A leucine on a helix lay at the centre of the binding site on the target, a HECT domain-containing protein from Eumetazoa. All structures and outcomes described here were computed and remain unverified by measurement.

The target sequence was: MSAELVEKVFNQVLPVDKYIQDLRTGLDSLGLVQLVQELPAVIHLFTPQQSNPLTVKMLTHLLNPQFSAEGSNRRQRENSTYKLFIKYMREAASGRRGAVNLGSILRFATGTEEEPALGFALQPSIQFMESANFLPTANTCINRMNLSLPDESNPLPLQEELFNLFDLAFCNTFFGLE

The 68-residue minibinder began as: SILRELARALDRADLIASMEVVRFLVETYGISEAIEYLRRAGREADGYENPERIRSKARAHIIFLQSQ

Backbone model:
């Protein structure tokens, strides 16, 4: 098949095909076609790979909780919130939280639903903070999620109420951007 | 009525239905009116299958809207 015929067909298509054609030319100059012929197993580097599913154990390890000293009153309050968050993650992993899955929680903390192939440059973490309510917040620039601490004036809500707040935070990316 | 639509959405187990109705209320009437609709749904919840679910979800939506 002549190169002139191939070129004429591509000239009838949108600029995206020209970009693809430039990419193909670059791959040929690197000898990629010959490499695949000599080492057929290498083609697996160019096929989409199914990522491993995120598990509760993996996400628990990724989201490193920043605890106060053991035995402190603050640590006890941190543990009470954290225990319920772990329970929530188990329910999300089992499909019991509707639209929220473990990827949704990771995205809330970090901006991505999957761990990068080379890992996170900044270790994802959980910080415990006093807050007016128990709605989680995050700073994805530093991969930090904030969970609220209970105190005398803001006691830990019932599990159902806390989980409704988690659902809204982790599921709701934005009200429609206009 | 939109109040009935909201209460029915809050009565469901899944989150999506209520988020859609609340978004419509915010876009149409503003945050303050959306919160008032949520308060009304909570006050009138006893006519529905899961009145405590309605109240709990309404409170959660109000907290979310107040934090925006």
């Amino acid at each position: 098949m002549s190169a002139e015929l191939v070129e004429k067909v591509f000239n009838q298509v949108l600029p995206v095909d020209k970009y693809i054609q430039d990419l193909r030319t670059g791959l040929d100059s690197l000898g990629l076609v010959q490499l695949v012929q000599e080492l057929p197993a290498v083609i697996h580097l160019f096929t989409p790979q199914q990522s491993n599913p995120l598990t509760v154990k993996m996400l628990t390890h990724l989201l490193n909780p920043q605890f106060s000293a053991e035995g402190s009153n603050r640590r006890q309050r941190e543990n009470s919130t954290y225990k319920l968050f772990i329970k929530y993650m188990r329910e999300a992993a089992s499909g019991r939280r509707g639209a929220v899955n473990l990827g949704s929680i990771l995205r809330f903390a970090t901006g991505t639903e999957e761990e990068p192939a080379l890992g996170f440059a900044l270790q994802p973490s959980i910080q415990f903070m006093e807050s007016a309510n128990f709605l989680p917040t995050a700073n994805t620039c530093i991969n930090r999620m904030n969970l609220s601490l209970p105190d005398e004036s803001n006691p830990l809500p019932l599990q159902e109420e806390l989980f409704n707040l988690f659902d809204l935070a982790f599921c709701n990316t934005f009200f429609g951007l206009e | 009525s939109i109040l009935r639509e909201l209460a029915r959405a809050l009565d469901r187990a899944d989150l999506i239905a209520s988020m859609e109705v609340v978004r419509f209320l915010v876009e149409t009437y503003g945050i303050s009116e959306a919160i008032e609709y949520l308060r009304r749904a909570g006050r009138e919840a006893d006519g529905y299958e899961n009145p405590e679910r309605i109240r709990s979800k309404a409170r959660a939506h109000i907290i979310f809207l107040q934090s925006q």

Its second and fourth helices met that leucine, target L168, along with nonpolar L135, L165 and F175 and acidic E161 and D167. Each step made replacements in the best binder so far, termed the reference.

The first step changed R to K at position 59, which had formed a salt bridge with target E161, and H to Y at position 61, which had rested against target L168. Predicted binding was stronger than that of the starting design, and this variant became the reference. Y61 still met L168, K59 only grazed E161, and binder L15 and M19 lost L168. Tyrosine may have covered the leucine better, although neither replacement was tested alone.

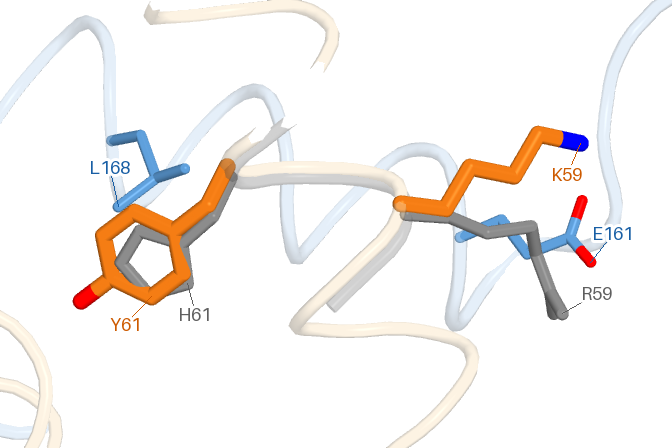
H to Y at 61 and R to K at 59 near target E161 and L168, with old side chains gray, new ones orange and target residues blue. In every panel, a dashed line is a polar contact in that particular model; only those that persist from model to model count as bonds in the text.

Next came L to F at position 15, which had touched target D167 and C171, and Q to N at position 68, which lacked a stable partner. The model suggested that binding weakened greatly. F15 met N164, D167 and L168 but left C171, perhaps because the ring fitted poorly. N68 remained free, while binder S67 gained a hydrogen bond to target N133.

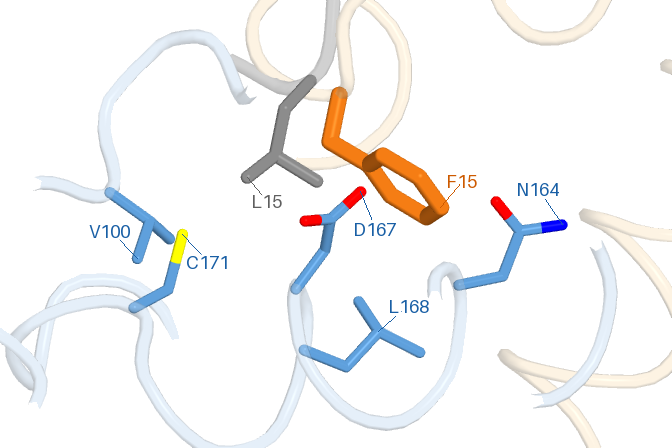
L to F at 15, with target N164, D167, L168 and C171.

The third step changed K to L at position 57, which had brushed target N164, and A to E at position 60, which had sat against N164 and L165. The computed consequence was much weaker binding. No reliable bound arrangement emerged, possibly because a charged glutamate could not occupy alanine's small space.

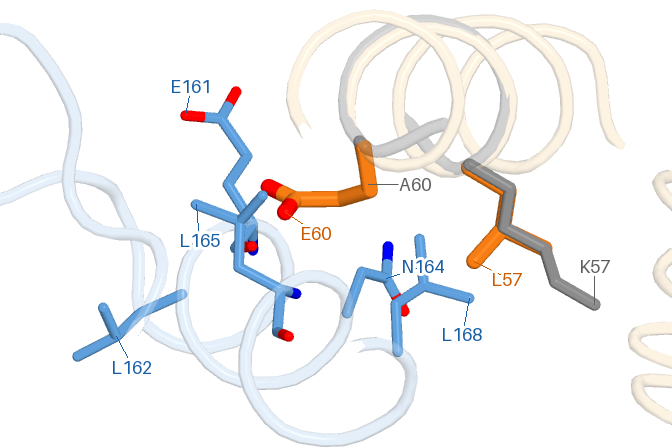
A to E at 60 and K to L at 57, overlaid on the reference pose near target N164 and L165.

Replacing L with G at position 15 and S with N at position 56 involved, respectively, the contacts with target D167 and C171 and a hydrogen bond to N164. In this mutant, modelled binding was sharply diminished. G15 held no lasting contact, N56 merely skimmed E160, E161 and N164, and binder I16 lost target A99. Glycine may have both removed packing and loosened the helix.

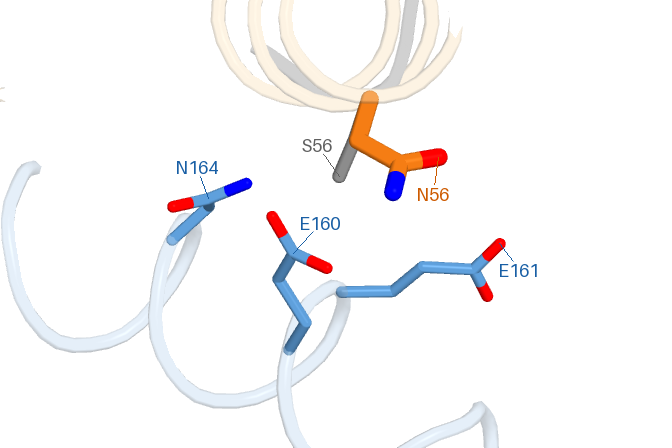
S to N at 56, with target E160, E161 and N164.

The fifth step changed S to H at position 56, the partner of target N164, and F to L at position 64, which had lain against L135, L168 and F175. The pair was predicted to render the binder less potent. H56 met E161 and hydrogen-bonded to E160, but L64 kept only L168, suggesting that leucine was too small to span the nonpolar patch.

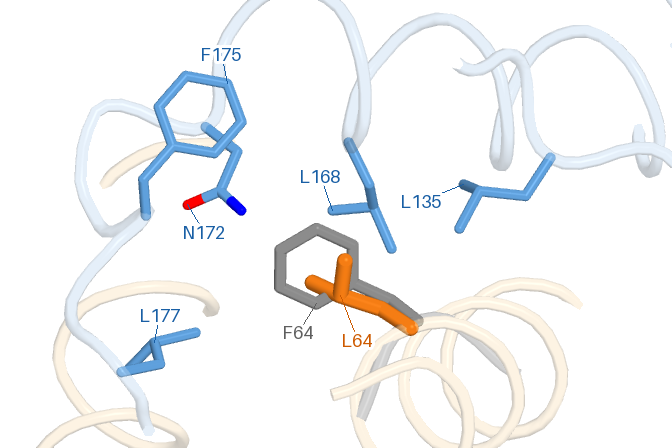
F to L at 64, with target L135, L168 and F175.

Then K to R at position 59, in marginal contact with target E161, accompanied F to Y at position 64, on the same nonpolar patch. Expected affinity was roughly maintained, and the reference stood. R59 recovered its salt bridge, Y64 kept L135, L168 and F175, and binder V26 reached target L177. Tyrosine seemed tolerable here, though the added contacts brought no evident gain.

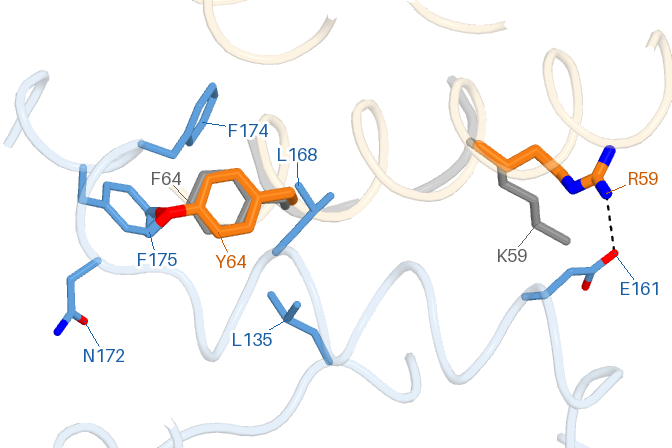
F to Y at 64 and K to R at 59, with target L135, E161, L168 and F175.

The seventh step changed V to F at position 22, which had touched target F175, and I to P at position 63, which had touched N133 and L165. Predicted binding was far weaker than that of the reference. The binder could not be placed with confidence; proline probably disturbed the fourth helix, though the bulkier F22 may have contributed.

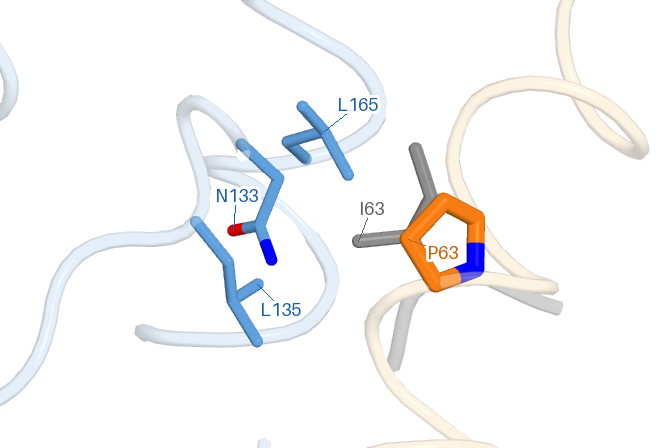
I to P at 63, overlaid on the reference pose near target N133, L135 and L165.

Another step paired L to W at position 15, beside target D167 and C171, with I to E at position 63, beside N133 and L165. The model's estimate was that binding weakened severely. It gave no dependable complex, so crowding by tryptophan and a charge against L165 remained conjectures.

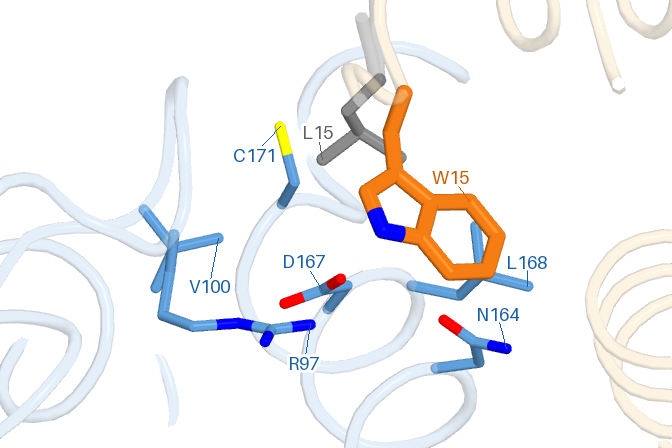
L to W at 15, overlaid on the reference pose near target D167, L168 and C171.

The ninth step changed M to A at position 19, which had contacted target C171, F174 and F175, and F to Y at position 64, over L135, L168 and F175. The predicted consequence was weakened binding. A19 no longer engaged the target, and Y64 met L135, L168, N172 and L177. Since tyrosine had been tolerated earlier, losing methionine was the likelier cause.

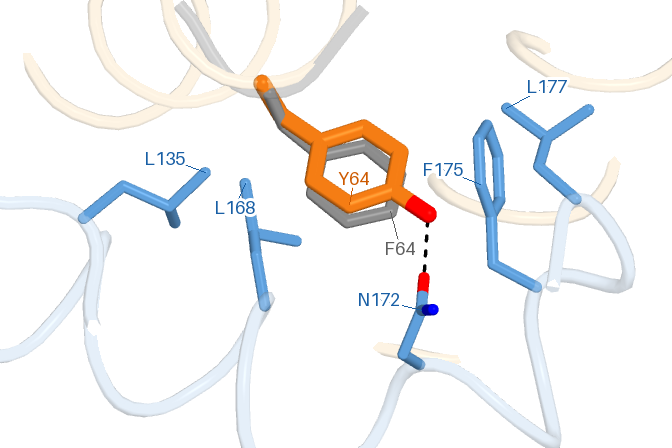
F to Y at 64, with target L135, L168, N172, F175 and L177.

Next, I to M at position 16, against target A99, was combined with Y to L at position 61, against L168. This mutant showed diminished binding in the model. Both positions kept their partners, while binder M19 gained L168 and binder L15 lost target C171. These shifts did not clearly explain the decline.

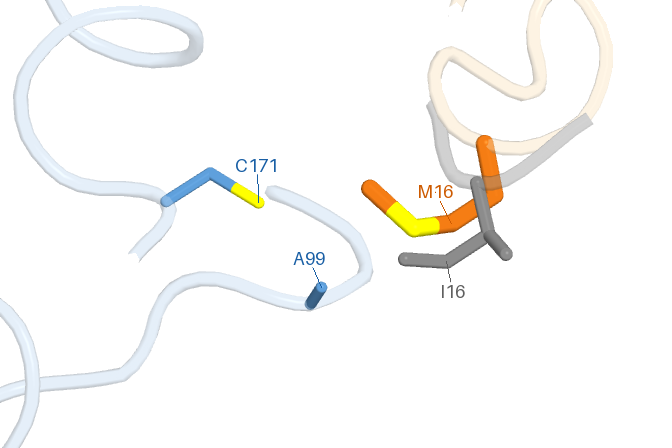
I to M at 16, with target A99 and C171.

The eleventh step changed V to T at position 22, which had leaned on target F175, and S to R at position 56, which had hydrogen-bonded to N164. Together they were predicted to make the binder more potent, and both entered the new reference. T22 met F174, while R56 only brushed E160, E161 and N164. Binder M19 gained L168, and binder K57 hydrogen-bonded to N164 while approaching the like-charged target R97. Repacking or added positive charge near the glutamates may have helped.

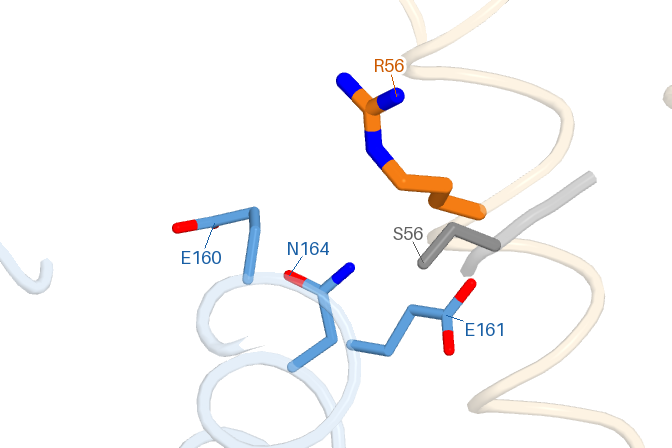
S to R at 56, with target E160, E161 and N164.

On this background, I to R at position 16, the neighbour of target A99, came with I to V at position 54, which had no regular partner. Computed affinity was about maintained, and neither replacement was kept. R16 only grazed A99 and V54 stayed unengaged, suggesting that close packing at A99 was dispensable.

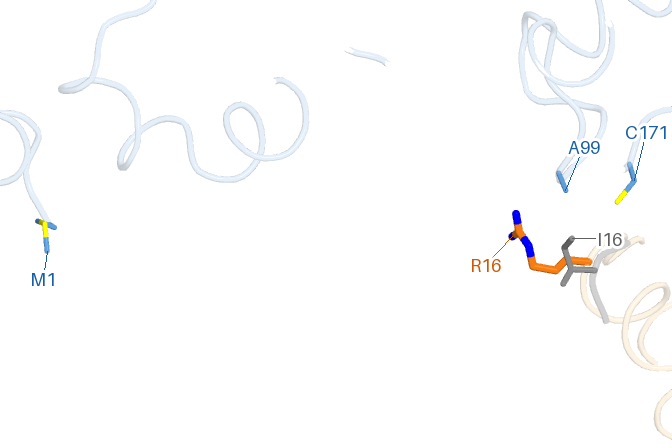
I to R at 16, with target M1, A99 and C171.

The thirteenth step changed R to Q at position 40, outside the interface, and S to A at position 67, which had hydrogen-bonded to target N133. Modelled binding was weaker than that of the reference. Q40 remained free and A67 scarcely reached L135, while binder I16 and M19 lost target A99 and L168, respectively. The missing serine hydroxyl was a plausible cause.

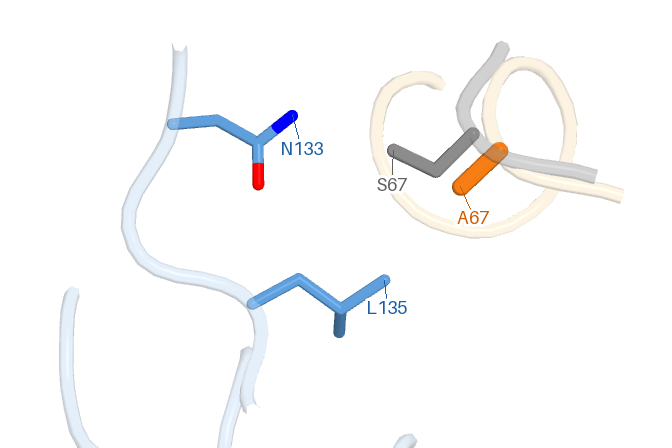
S to A at 67, with target N133 and L135.

S to A at position 67, the partner of target N133, was then paired with Y to R at position 29, which had no persistent contact. The prediction was that binding weakened. A67 again skimmed L135 and R29 found no partner, while binder M19 lost L168 and binder K57 its bond to N164. The repeated decline implicated the shared replacement without isolating it.

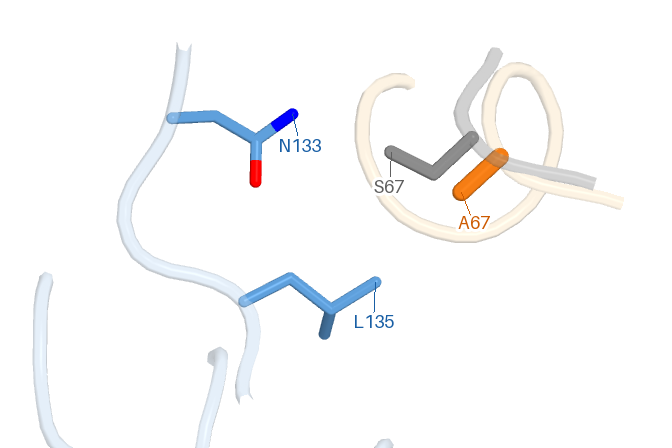
S to A at 67, beside target N133 and L135.

The fifteenth step combined I to R at position 16, against target A99, with G to A at position 47, outside the interface. The expected consequence was essentially preserved binding, and the reference was retained. R16 made slight contact with A99 and A47 none that lasted. Binder R56 gained a salt bridge to target E160, with no apparent net benefit.

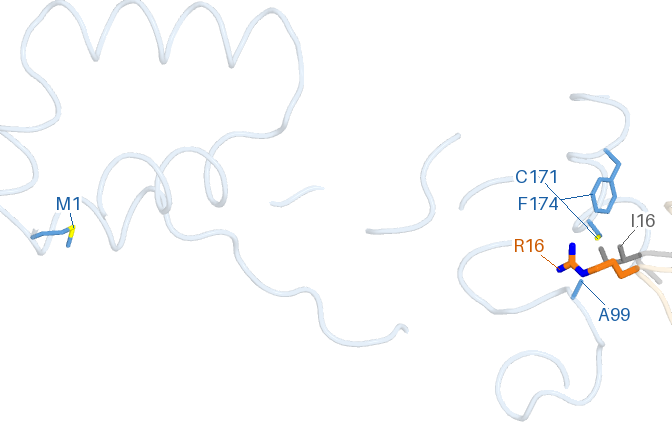
I to R at 16, with target M1, A99, C171 and F174.

Then came A to L at position 60, which had abutted target N164, and S to E at position 67, which had bonded to N133. Predicted binding of the mutant was greatly diminished. No trustworthy placement was found, as with glutamate at position 60, suggesting little room there, although losing S67 probably also mattered.

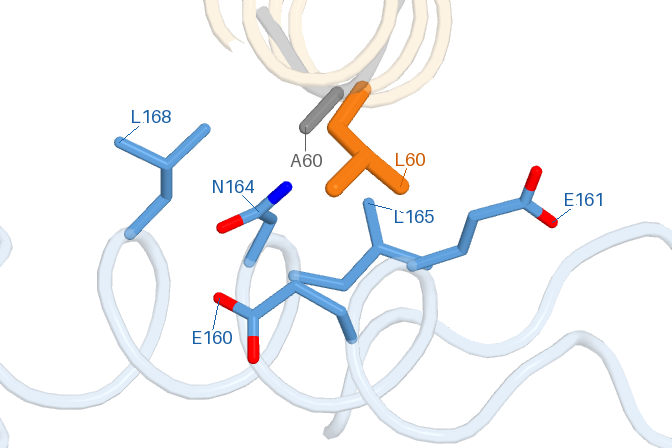
A to L at 60, overlaid on the reference pose near target N164, L165 and L168.

The seventeenth step revisited M to A at position 19, now against target L168, C171 and N172, and F to Y at position 64, now against L135, L168, N172 and F174. The pair was computed to render the binder far less potent. The binder adopted a different pose, with A19 unengaged and Y64 on target F46, suggesting that the original site had lost an anchor.

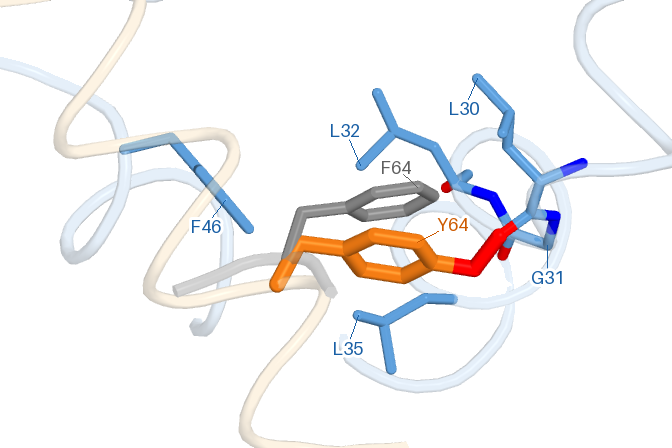
F to Y at 64 near target L32, L35 and F46, with the reference binder overlaid on the variant's pose.

The best design overall came from the eleventh step. It carried T22, R56, K59 and Y61, had a confidently modelled interface, and was predicted to bind better than the start.

Its sequence was: SILRELARALDRADLIASMEVTRFLVETYGISEAIEYLRRAGREADGYENPERIRRKAKAYIIFLQSQ

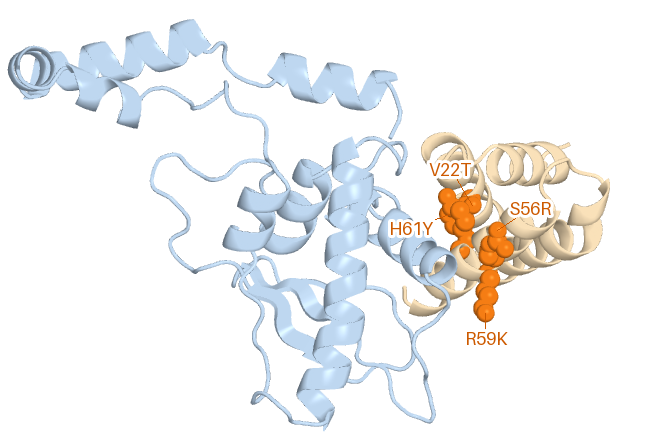
The final complex, with the target pale blue, the binder pale orange and side chains differing from the start as orange spheres.

The predictions favored a nonpolar core over target L135, L165, L168 and C171: leucine at binder position 15, methionine at 19, isoleucine at 63 and aromatic rings at 61 and 64, with a small alanine at 60. Around it, they favored S67 hydrogen-bonded to target N133, and the combination of T22 near target F174 with R56 near the glutamates. Position 16 tolerated arginine, and added salt bridges offered no clear advantage. Because replacements came in pairs, these assignments remained inferences. The changes the predictions disfavored were glycine or large rings at 15, shortening at 19, enlargement at 60, proline or glutamate at 63, leucine at 61 or 64, and loss of the hydroxyl at 67.